Researcher: The site on this Nudix hydrolase domain-containing protein from Tepidibacillus is mostly helical, and it mixes greasy side chains with charged ones. How does a nanobody cover the nonpolar parts while still satisfying the charges beside them?

The target sequence is: MEQKFFVTCLMVKNGEILMLQKEKGRHIGSWLFPGGEIKDHESPLDTVKREILRDTGLSLNNLELRGIVHFMMQPNPEDDVLAKTTLYVFYSEDFSGEQTASNKGKLEWIPLDEIWDRPVGRNDKLFVPPMLEKQQVTFARFYHNRDKTLVRYLID

The starting nanobody is: EVQLVESGGGLVQAGGSLRLSCAASGSSLGTFATRWYRQAPGKQRELVASIVLGSITRYVDSVKGRFTISRDNAENTLYLQMNSLKPEDTAVYYCWDFGYGEGGKDYWGQGTQVTVSS

Folding the sequences together gives this model.
């Protein structure tokens, strides 16, 4: 079974959230939150601080874990899980430094009430709201078939 | 699912005030985002005011300082206090709720008419 581990950070200030519109790779033009893949020798905390600093120029002074999301390639419940991705979702209102351009795409501060007016992934629309609303960690599971179509999900 | 019913509209003279209510039933109003929209005859529906995460408010420029959005979670009701009304505020006003717990569906009320005479 293939496994991958990612982090992202929901960075909120003055009623806005930092988002990135992709200019490279798959789904150019899609909106997502800053983050990256966890390296073998890093904790999720190490990774989120490193990736945010590299991608935005901002240093996270304080952050909270708000969610853990699992994405599984499993078309039917009786099938083997062919691939699994785990995403750690952090939240921060306390960061500093001078924002710089991202190599991954265009960074933009988006009013919280306008996030979903953009082409954001369906999974994000389901798991992000509770992670913005609650300090308790939210757990979520998303199951996809081989063409990456969502077939079922659970948000605890 | 949530059902939304607006009330409090009517005919009012310019300079007057109205308070709109949007009562939710079936489920609680979403905690992520709730909004008031309006649609004047022959125009597209426009955002008037929003409240996000229960406390962060935003307004279209034309109503700033005159309109106040608020919510009462105990009464499961969204409000729009409209002061210093102008004829250009004449519209059908709709409430809107982000249905997070129901797959991210939007919920709309049926609307309440506000008519401001000069």
């Amino acid at each position: 079974m293939e496994q991958k581990f990612f982090v992202t950070c929901l960075m909120v200030k003055n009623g806005e959230i930092l988002m990135l519109q992709k200019e490279k790779g798959r789904h150019i033009g899609s909106w997502l939150f800053p983050g990256g893949e966890i390296k073998d020798h890093e904790s999720p905390l190490d990774t989120v601080k490193r990736e945010i600093l590299r991608d935005t120029g901002l240093s996270l002074n304080n952050l909270e874990l708000r969610g853990i999301v699992h994405f599984m390639m499993q078309p039917n419940p009786e099938d083997d899980v062919l691939a699994k991705t785990t995403l750690y979702v952090f939240y921060s209102e306390d960061f500093s430094g001078e924002q710089t351009a991202s190599n991954k795409g265009k960074l933009e501060w988006i009013p919280l009430d306008e996030i979903w007016d953009r082409p954001v992934g369906r999974n994000d629309k389901l798991f992000v709201p509770p992670m913005l609303e609650k300090q308790q960690v939210t757990f979520a599971r998303f199951y996809h078939n081989r063409d990456k179509t969502l077939v079922r999900y659970l948000i605890d | 699912e949530v059902q939304l019913v607006e009330s409090g509209g009517g005919l009012v003279q310019a300079g007057g005030s109205l308070r709109l209510s949007c009562a939710a039933s079936g489920s609680s109003l979403g905690t992520f985002a709730t909004r008031w929209y309006r649609q004047a005859p022959g125009k597209q529906r426009e955002l008037v005011a929003s409240i996000v995460l229960g406390s962060i408010t935003r307004y279209v420029d034309s109503v700033k300082g005159r309109f106040t959005i608020s919510r009462d979670n105990a009464e499961n009701t969204l409000y729009l206090q409209m002061n210093s009304l102008k004829p250009e505020d004449t519209a059908v006003y709709y409430c809107w709720d982000f249905g997070y717990g129901e797959g991210g569906k939007d919920y709309w009320g049926q609307g309440t008419q506000v008519t401001v005479s000069s």

Modeller: Every structure and every binding outcome here is predicted by computation, not measured. Numbering runs sequentially along each chain, with no antibody scheme applied.

In the starting model, the binder's CDR1 and CDR3 lie against the target's W116, K125, P129, P130, L132 and E133, while CDR2 reaches from L132 to the acidic D113 and E114. Each variant is compared with the reference, the best design up to that point.

Researcher: Take Y100L. The binder's Y100, in CDR3, rests against the target's P129 and P130. What happens with leucine?

Modeller: Computed binding stays about level, and the reference keeps tyrosine. L100 makes no lasting contact with the target, which suggests that the proline contact is dispensable in the starting design.

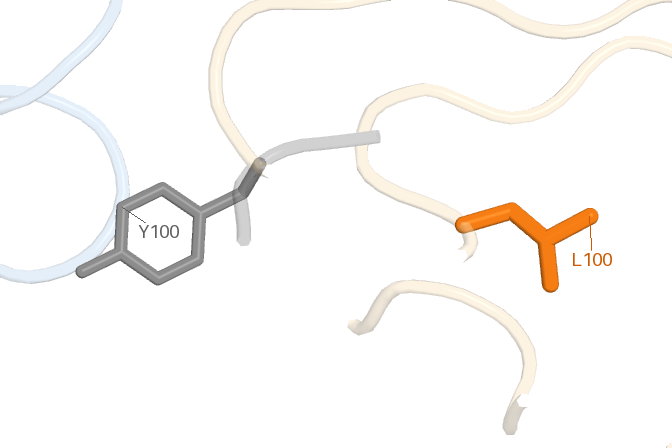
Y100L, with the old binder laid onto the new pose and no target residue near enough to draw; in the close-ups, old side chains are gray, new ones orange and target residues blue. Each close-up shows one of several predicted models, with close polar atoms joined by dashes; some don't hold up in repeat predictions, and the text doesn't count them.

Researcher: What about R35L? The binder's R35, in CDR1, hydrogen-bonds to the backbone of the target's D113.

Modeller: Computed binding goes down sharply, and the variant has no reliable predicted placement on the target. Leucine cannot donate that hydrogen bond, and it removes a positive charge from beside an acidic patch. Either loss could matter.

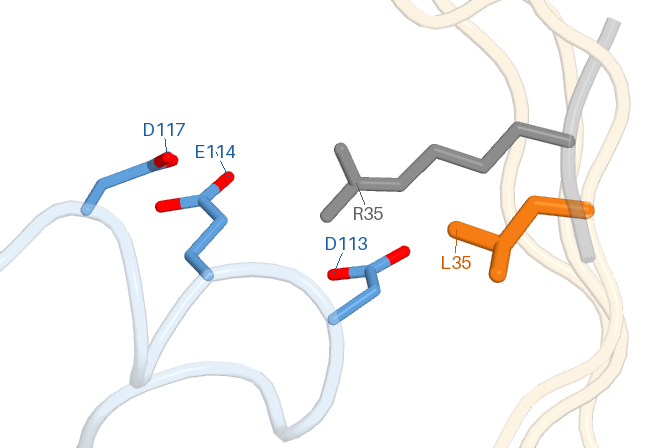
R35L, shown with the target's D113, E114 and D117.

Researcher: In CDR2, the binder's L53 lies against the target's L132 and E133. How does L53I fare?

Modeller: It sends computed binding down, and the binding geometry becomes uncertain. Isoleucine is as large and as greasy as leucine but branches closer to the backbone, so the spot may be sensitive to shape.

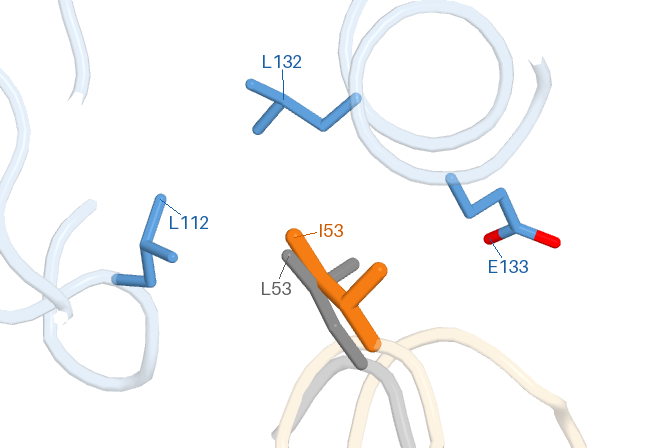
L53I, shown with the target's L112, L132 and E133.

Researcher: And L53G, which removes the side chain that touches L132 and E133 on the target?

Modeller: Computed binding goes a long way down, again without a trustworthy arrangement of the two proteins. Glycine offers nothing to cover L132 and may also loosen the loop. Leucine's nonpolar bulk probably matters along with its shape.

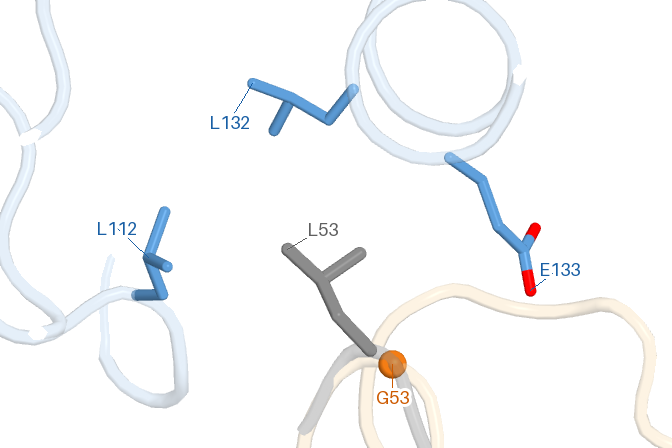
L53G, with the target's L112, L132 and E133 drawn nearby.

Researcher: The binder's F98, in CDR3, sits against the target's W116 and K125. What does F98H do?

Modeller: Computed binding goes down, and the model cannot settle on a placement. Histidine keeps a flat ring, but a smaller and more polar one. It likely suits a tryptophan face and the hydrocarbon stretch of a lysine less well than phenylalanine does.

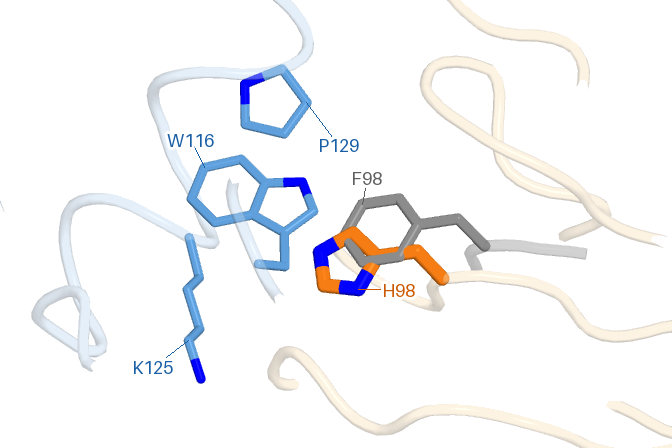
F98H, shown with the target's W116, K125 and P129.

Researcher: Y100D puts an acid where the binder's tyrosine meets the target's P129 and P130. What is the result?

Modeller: Down goes computed binding, with no dependable picture of the complex. Since leucine is tolerated, losing the ring is unlikely to be the whole reason. A carboxylate may be costly to hold near nonpolar prolines, with the target's acidic E133 close by.

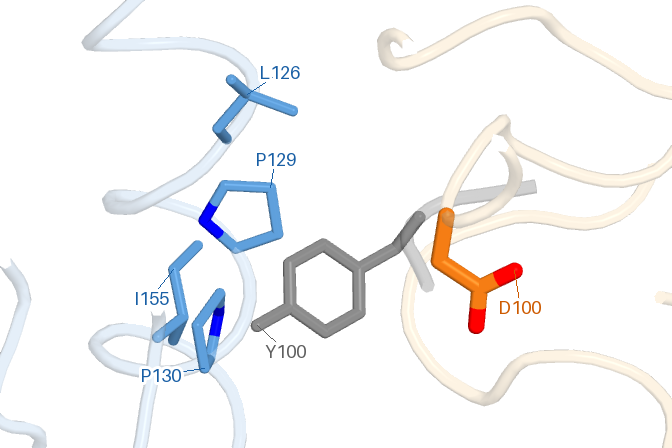
Y100D, shown with the target's L126, P129, P130 and I155.

Researcher: Consider G101K. The binder's G101, in CDR3, has no stable contact with the target.

Modeller: Computed binding goes up, and G101K joins the reference. K101 has no stable contact either, although the binder's F32 now also leans on the target's E133. Replacing glycine may restrict the loop, or the added positive charge may suit the acidic site from a distance. The contacts alone do not settle it.

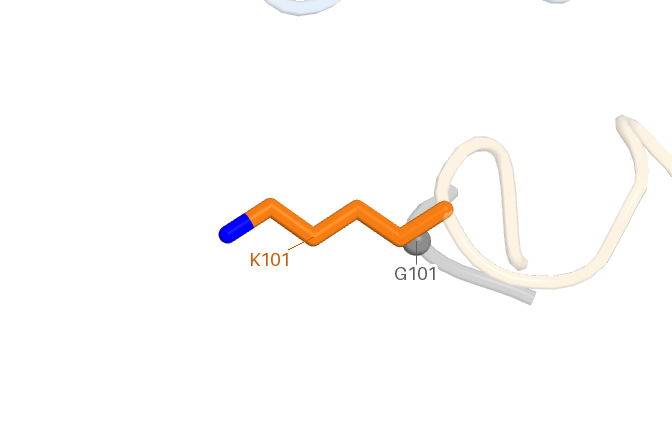
G101K, with no target residue near enough to draw.

Researcher: With K101 in place, what about G103L? The binder's G103, also in CDR3, only grazes the target's R122, L126 and Y153.

Modeller: Computed binding goes down steeply. L103 just brushes L126 and Y153, so the extra bulk buys no real packing. The loop may need a backbone shape here that glycine adopts easily and leucine does not, though the contacts cannot show that.

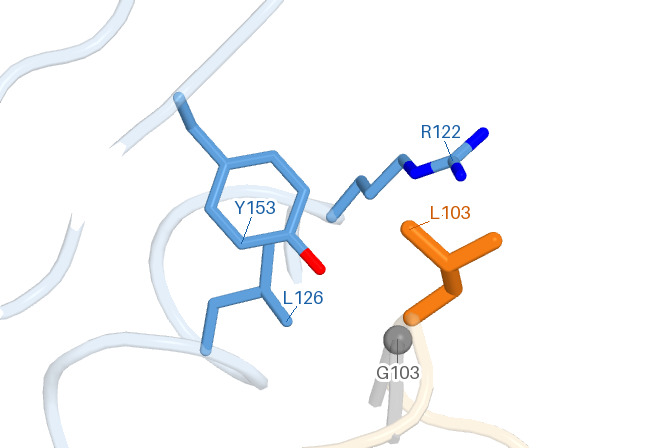
G103L, shown with the target's R122, L126 and Y153.

Researcher: In the reference, the binder's R58, in CDR2, lies along the target's P111 and D113 and forms salt bridges with D113 and E114. How does R58F compare?

Modeller: It takes computed binding far down. F58 still touches D113, but the salt bridges and the P111 contact are gone. An uncharged ring cannot pair with carboxylates, so the likely cost is leaving that acidic patch without its partner.

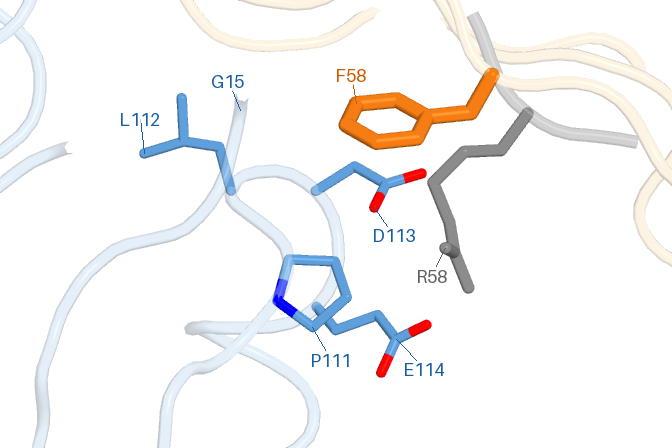
R58F, shown with the target's G15, P111, L112, D113 and E114.

Researcher: What of Y100H? In the current reference, the binder's Y100 touches the target's P129, P130 and E133, and also hydrogen-bonds to E133.

Modeller: Computed binding goes down heavily. H100 keeps only the contact with P129, apparently too short to span the prolines and the glutamate. Leucine's lack of contacts costs little in the starting design, so either this position matters more alongside K101 or lost contacts are only part of the explanation.

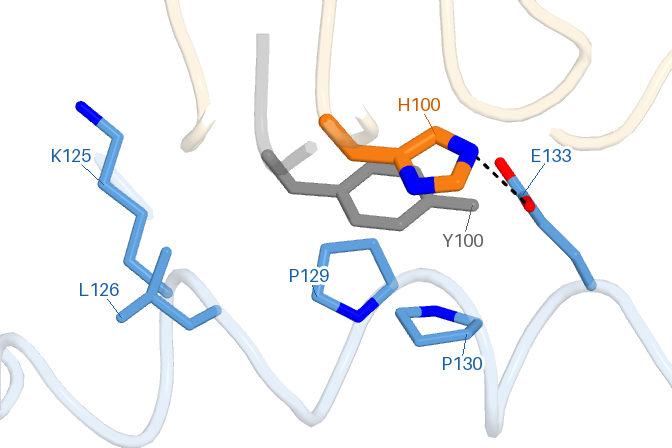
Y100H, shown with the target's K125, L126, P129, P130 and E133.

Researcher: Y100R offers a long, positive side chain in place of the tyrosine that contacts the target's prolines and E133. Where does that land?

Modeller: Computed binding goes down. R100 does lie against P129 and P130 and forms a salt bridge with E133, and the backbone of the binder's G104 gains a hydrogen bond to the target's K125. Those contacts do not explain the decline. Perhaps an exposed salt bridge repays too little of the cost of fixing a flexible side chain in place.

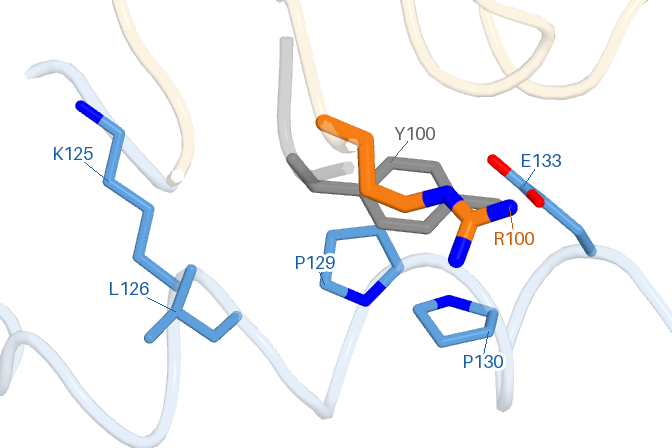
Y100R, with the target's K125, L126, P129, P130 and E133 drawn around it.

Researcher: Consider G99R. The binder's G99, in CDR3, makes no persistent contact with the target.

Modeller: Computed binding goes up, so the reference now carries G99R+G101K. R99 forms no persistent contact of its own. As at position 101, a positive residue replaces glycine and the benefit seems indirect. A less floppy loop and long-range attraction are both plausible, and these variants do not separate them.

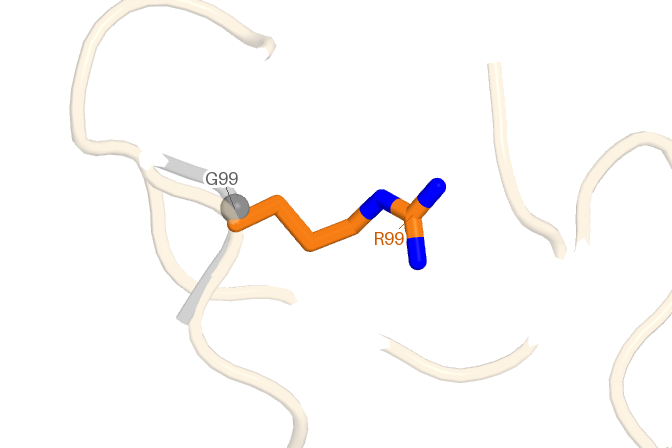
G99R, with no target residue close enough to be shown.

Researcher: On that background, what does Y100I do? The binder's tyrosine still contacts the target's P129 and P130 and hydrogen-bonds to E133.

Modeller: Computed binding goes down by a wide margin, and no placement is convincing. Isoleucine cannot make the hydrogen bond, but neither can leucine. Branching next to the backbone may disturb the loop, although the two are compared with different references, so shape is not the only variable.

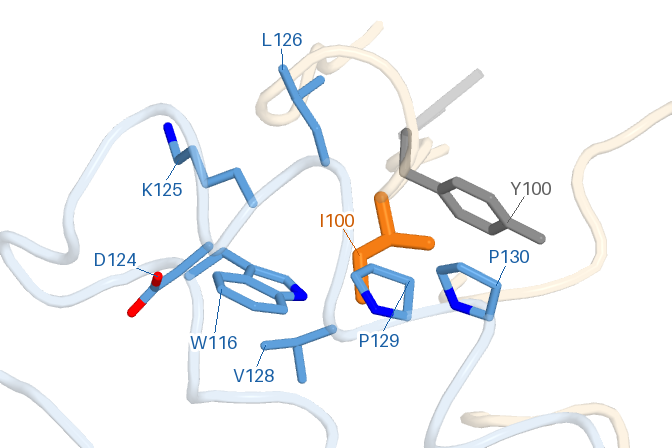
Y100I laid onto the earlier design's pose, with the target's W116, D124, K125, L126, V128, P129 and P130.

Researcher: The binder's F32, in CDR1, nestles against the target's W116, P129, L132 and E133, and its backbone hydrogen-bonds to E133. What happens with F32V?

Modeller: There is a large move down in computed binding, and the predicted complex becomes unreliable. Valine is nonpolar but probably too short to fill the space among W116, P129 and L132. It could make the same backbone bond in principle, which points to the missing ring as the cause.

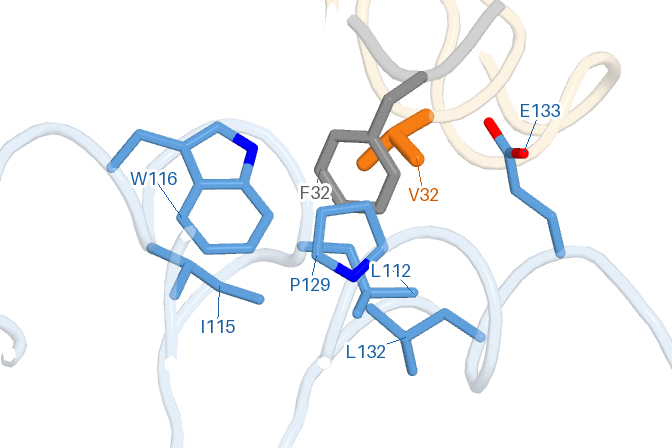
F32V, shown with the target's L112, I115, W116, P129, L132 and E133.

Researcher: How about L53K? The binder's leucine touches the target's L132 and E133, and lysine brings a charge opposite to the glutamate's.

Modeller: Computed binding goes down markedly. K53 touches L132 and hydrogen-bonds to its backbone, but loses the E133 contact and forms no salt bridge. Taken with isoleucine and glycine, this suggests that the spot rewards leucine's particular nonpolar shape, for which a polar bond is a poor substitute.

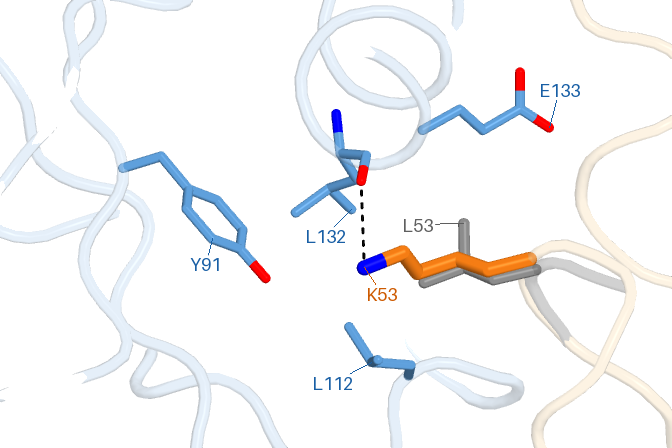
L53K, shown with the target's Y91, L112, L132 and E133.

Researcher: Y100W enlarges the binder's ring that lies on the target's P129 and P130 and hydrogen-bonds to E133. What follows?

Modeller: Computed binding is essentially unchanged, and tyrosine stays. W100 keeps those contacts, including the hydrogen bond, and also reaches the target's I155. A large ring with a hydrogen-bond donor appears able to stand in for tyrosine, but the extra contact brings no clear predicted gain.

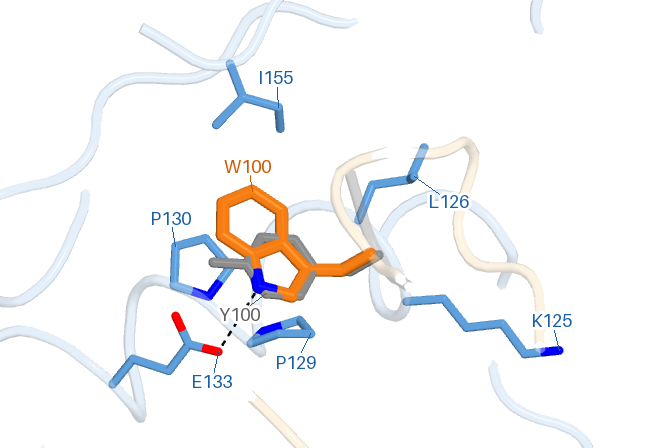
Y100W, shown with the target's K125, L126, P129, P130, E133 and I155.

Researcher: The binder's S50, in CDR2, touches the target's D113 and hydrogen-bonds to it. How does S50N do?

Modeller: With asparagine, computed binding goes down. N50 keeps both interactions with D113, and the backbone of the binder's G104 gains a hydrogen bond to the target's K125, so the contacts give no obvious reason. The larger amide may fit less comfortably than serine's small hydroxyl.

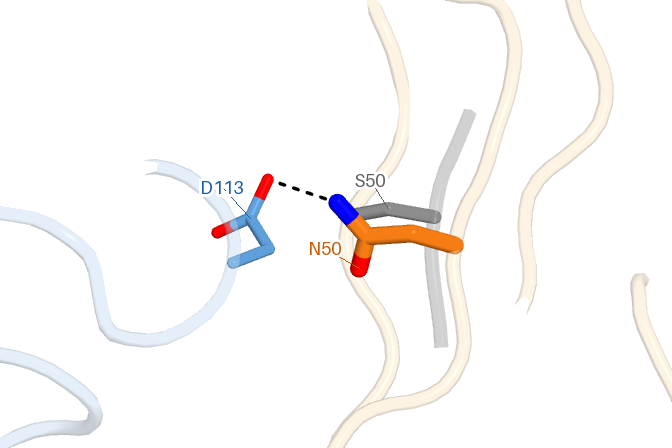
S50N, shown with the target's D113.

Researcher: Which design comes out best overall?

Modeller: It is the starting nanobody with G99R+G101K. Its computed binding is far above that of the start, though the predicted interface is only moderately confident. Neither new side chain holds a steady contact with the target. Compared with the start, the binder's F32 and Y100 engage the target's E133 more fully, and R35 adds a salt bridge to the target's D117.

The final sequence is: EVQLVESGGGLVQAGGSLRLSCAASGSSLGTFATRWYRQAPGKQRELVASIVLGSITRYVDSVKGRFTISRDNAENTLYLQMNSLKPEDTAVYYCWDFRYKEGGKDYWGQGTQVTVSS

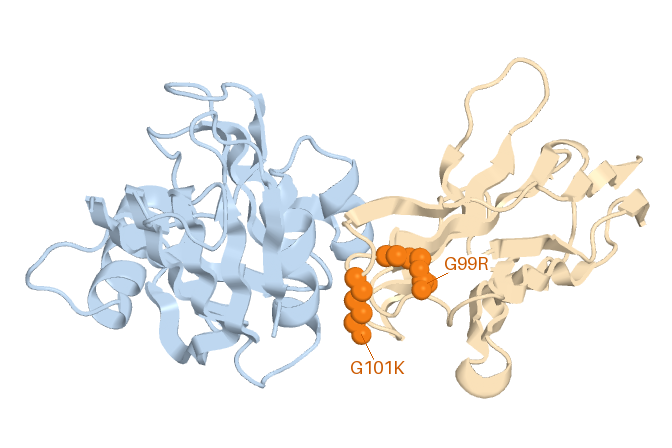
The final complex, with the target in pale blue, the binder in pale orange and the side chains that differ from the start as orange spheres.

Researcher: So what does this target want from a binder?

Modeller: The predictions favor nonpolar cover for the target's W116, P129 and L132, supplied by phenylalanines at binder positions 32 and 98 and leucine at 53. For the acidic patch of D113, E114 and D117, they favor arginines at binder positions 35 and 58, with a small serine at 50. The binder's T31 and V52 also make contact, but no variant tests them.

At binder position 100, tyrosine or tryptophan spans the target's prolines and bonds to E133, while leucine is tolerated in the starting design. Around it, the predictions favor positive residues at 99 and 101 and glycine at 103.

They argue against shrinking the binder's phenylalanines, reshaping L53, making R35 or R58 nonpolar, adding bulk at 50 or 103, or putting aspartate, histidine, arginine or isoleucine at 100. A new hydrogen bond or salt bridge is not enough by itself to raise computed binding at this site.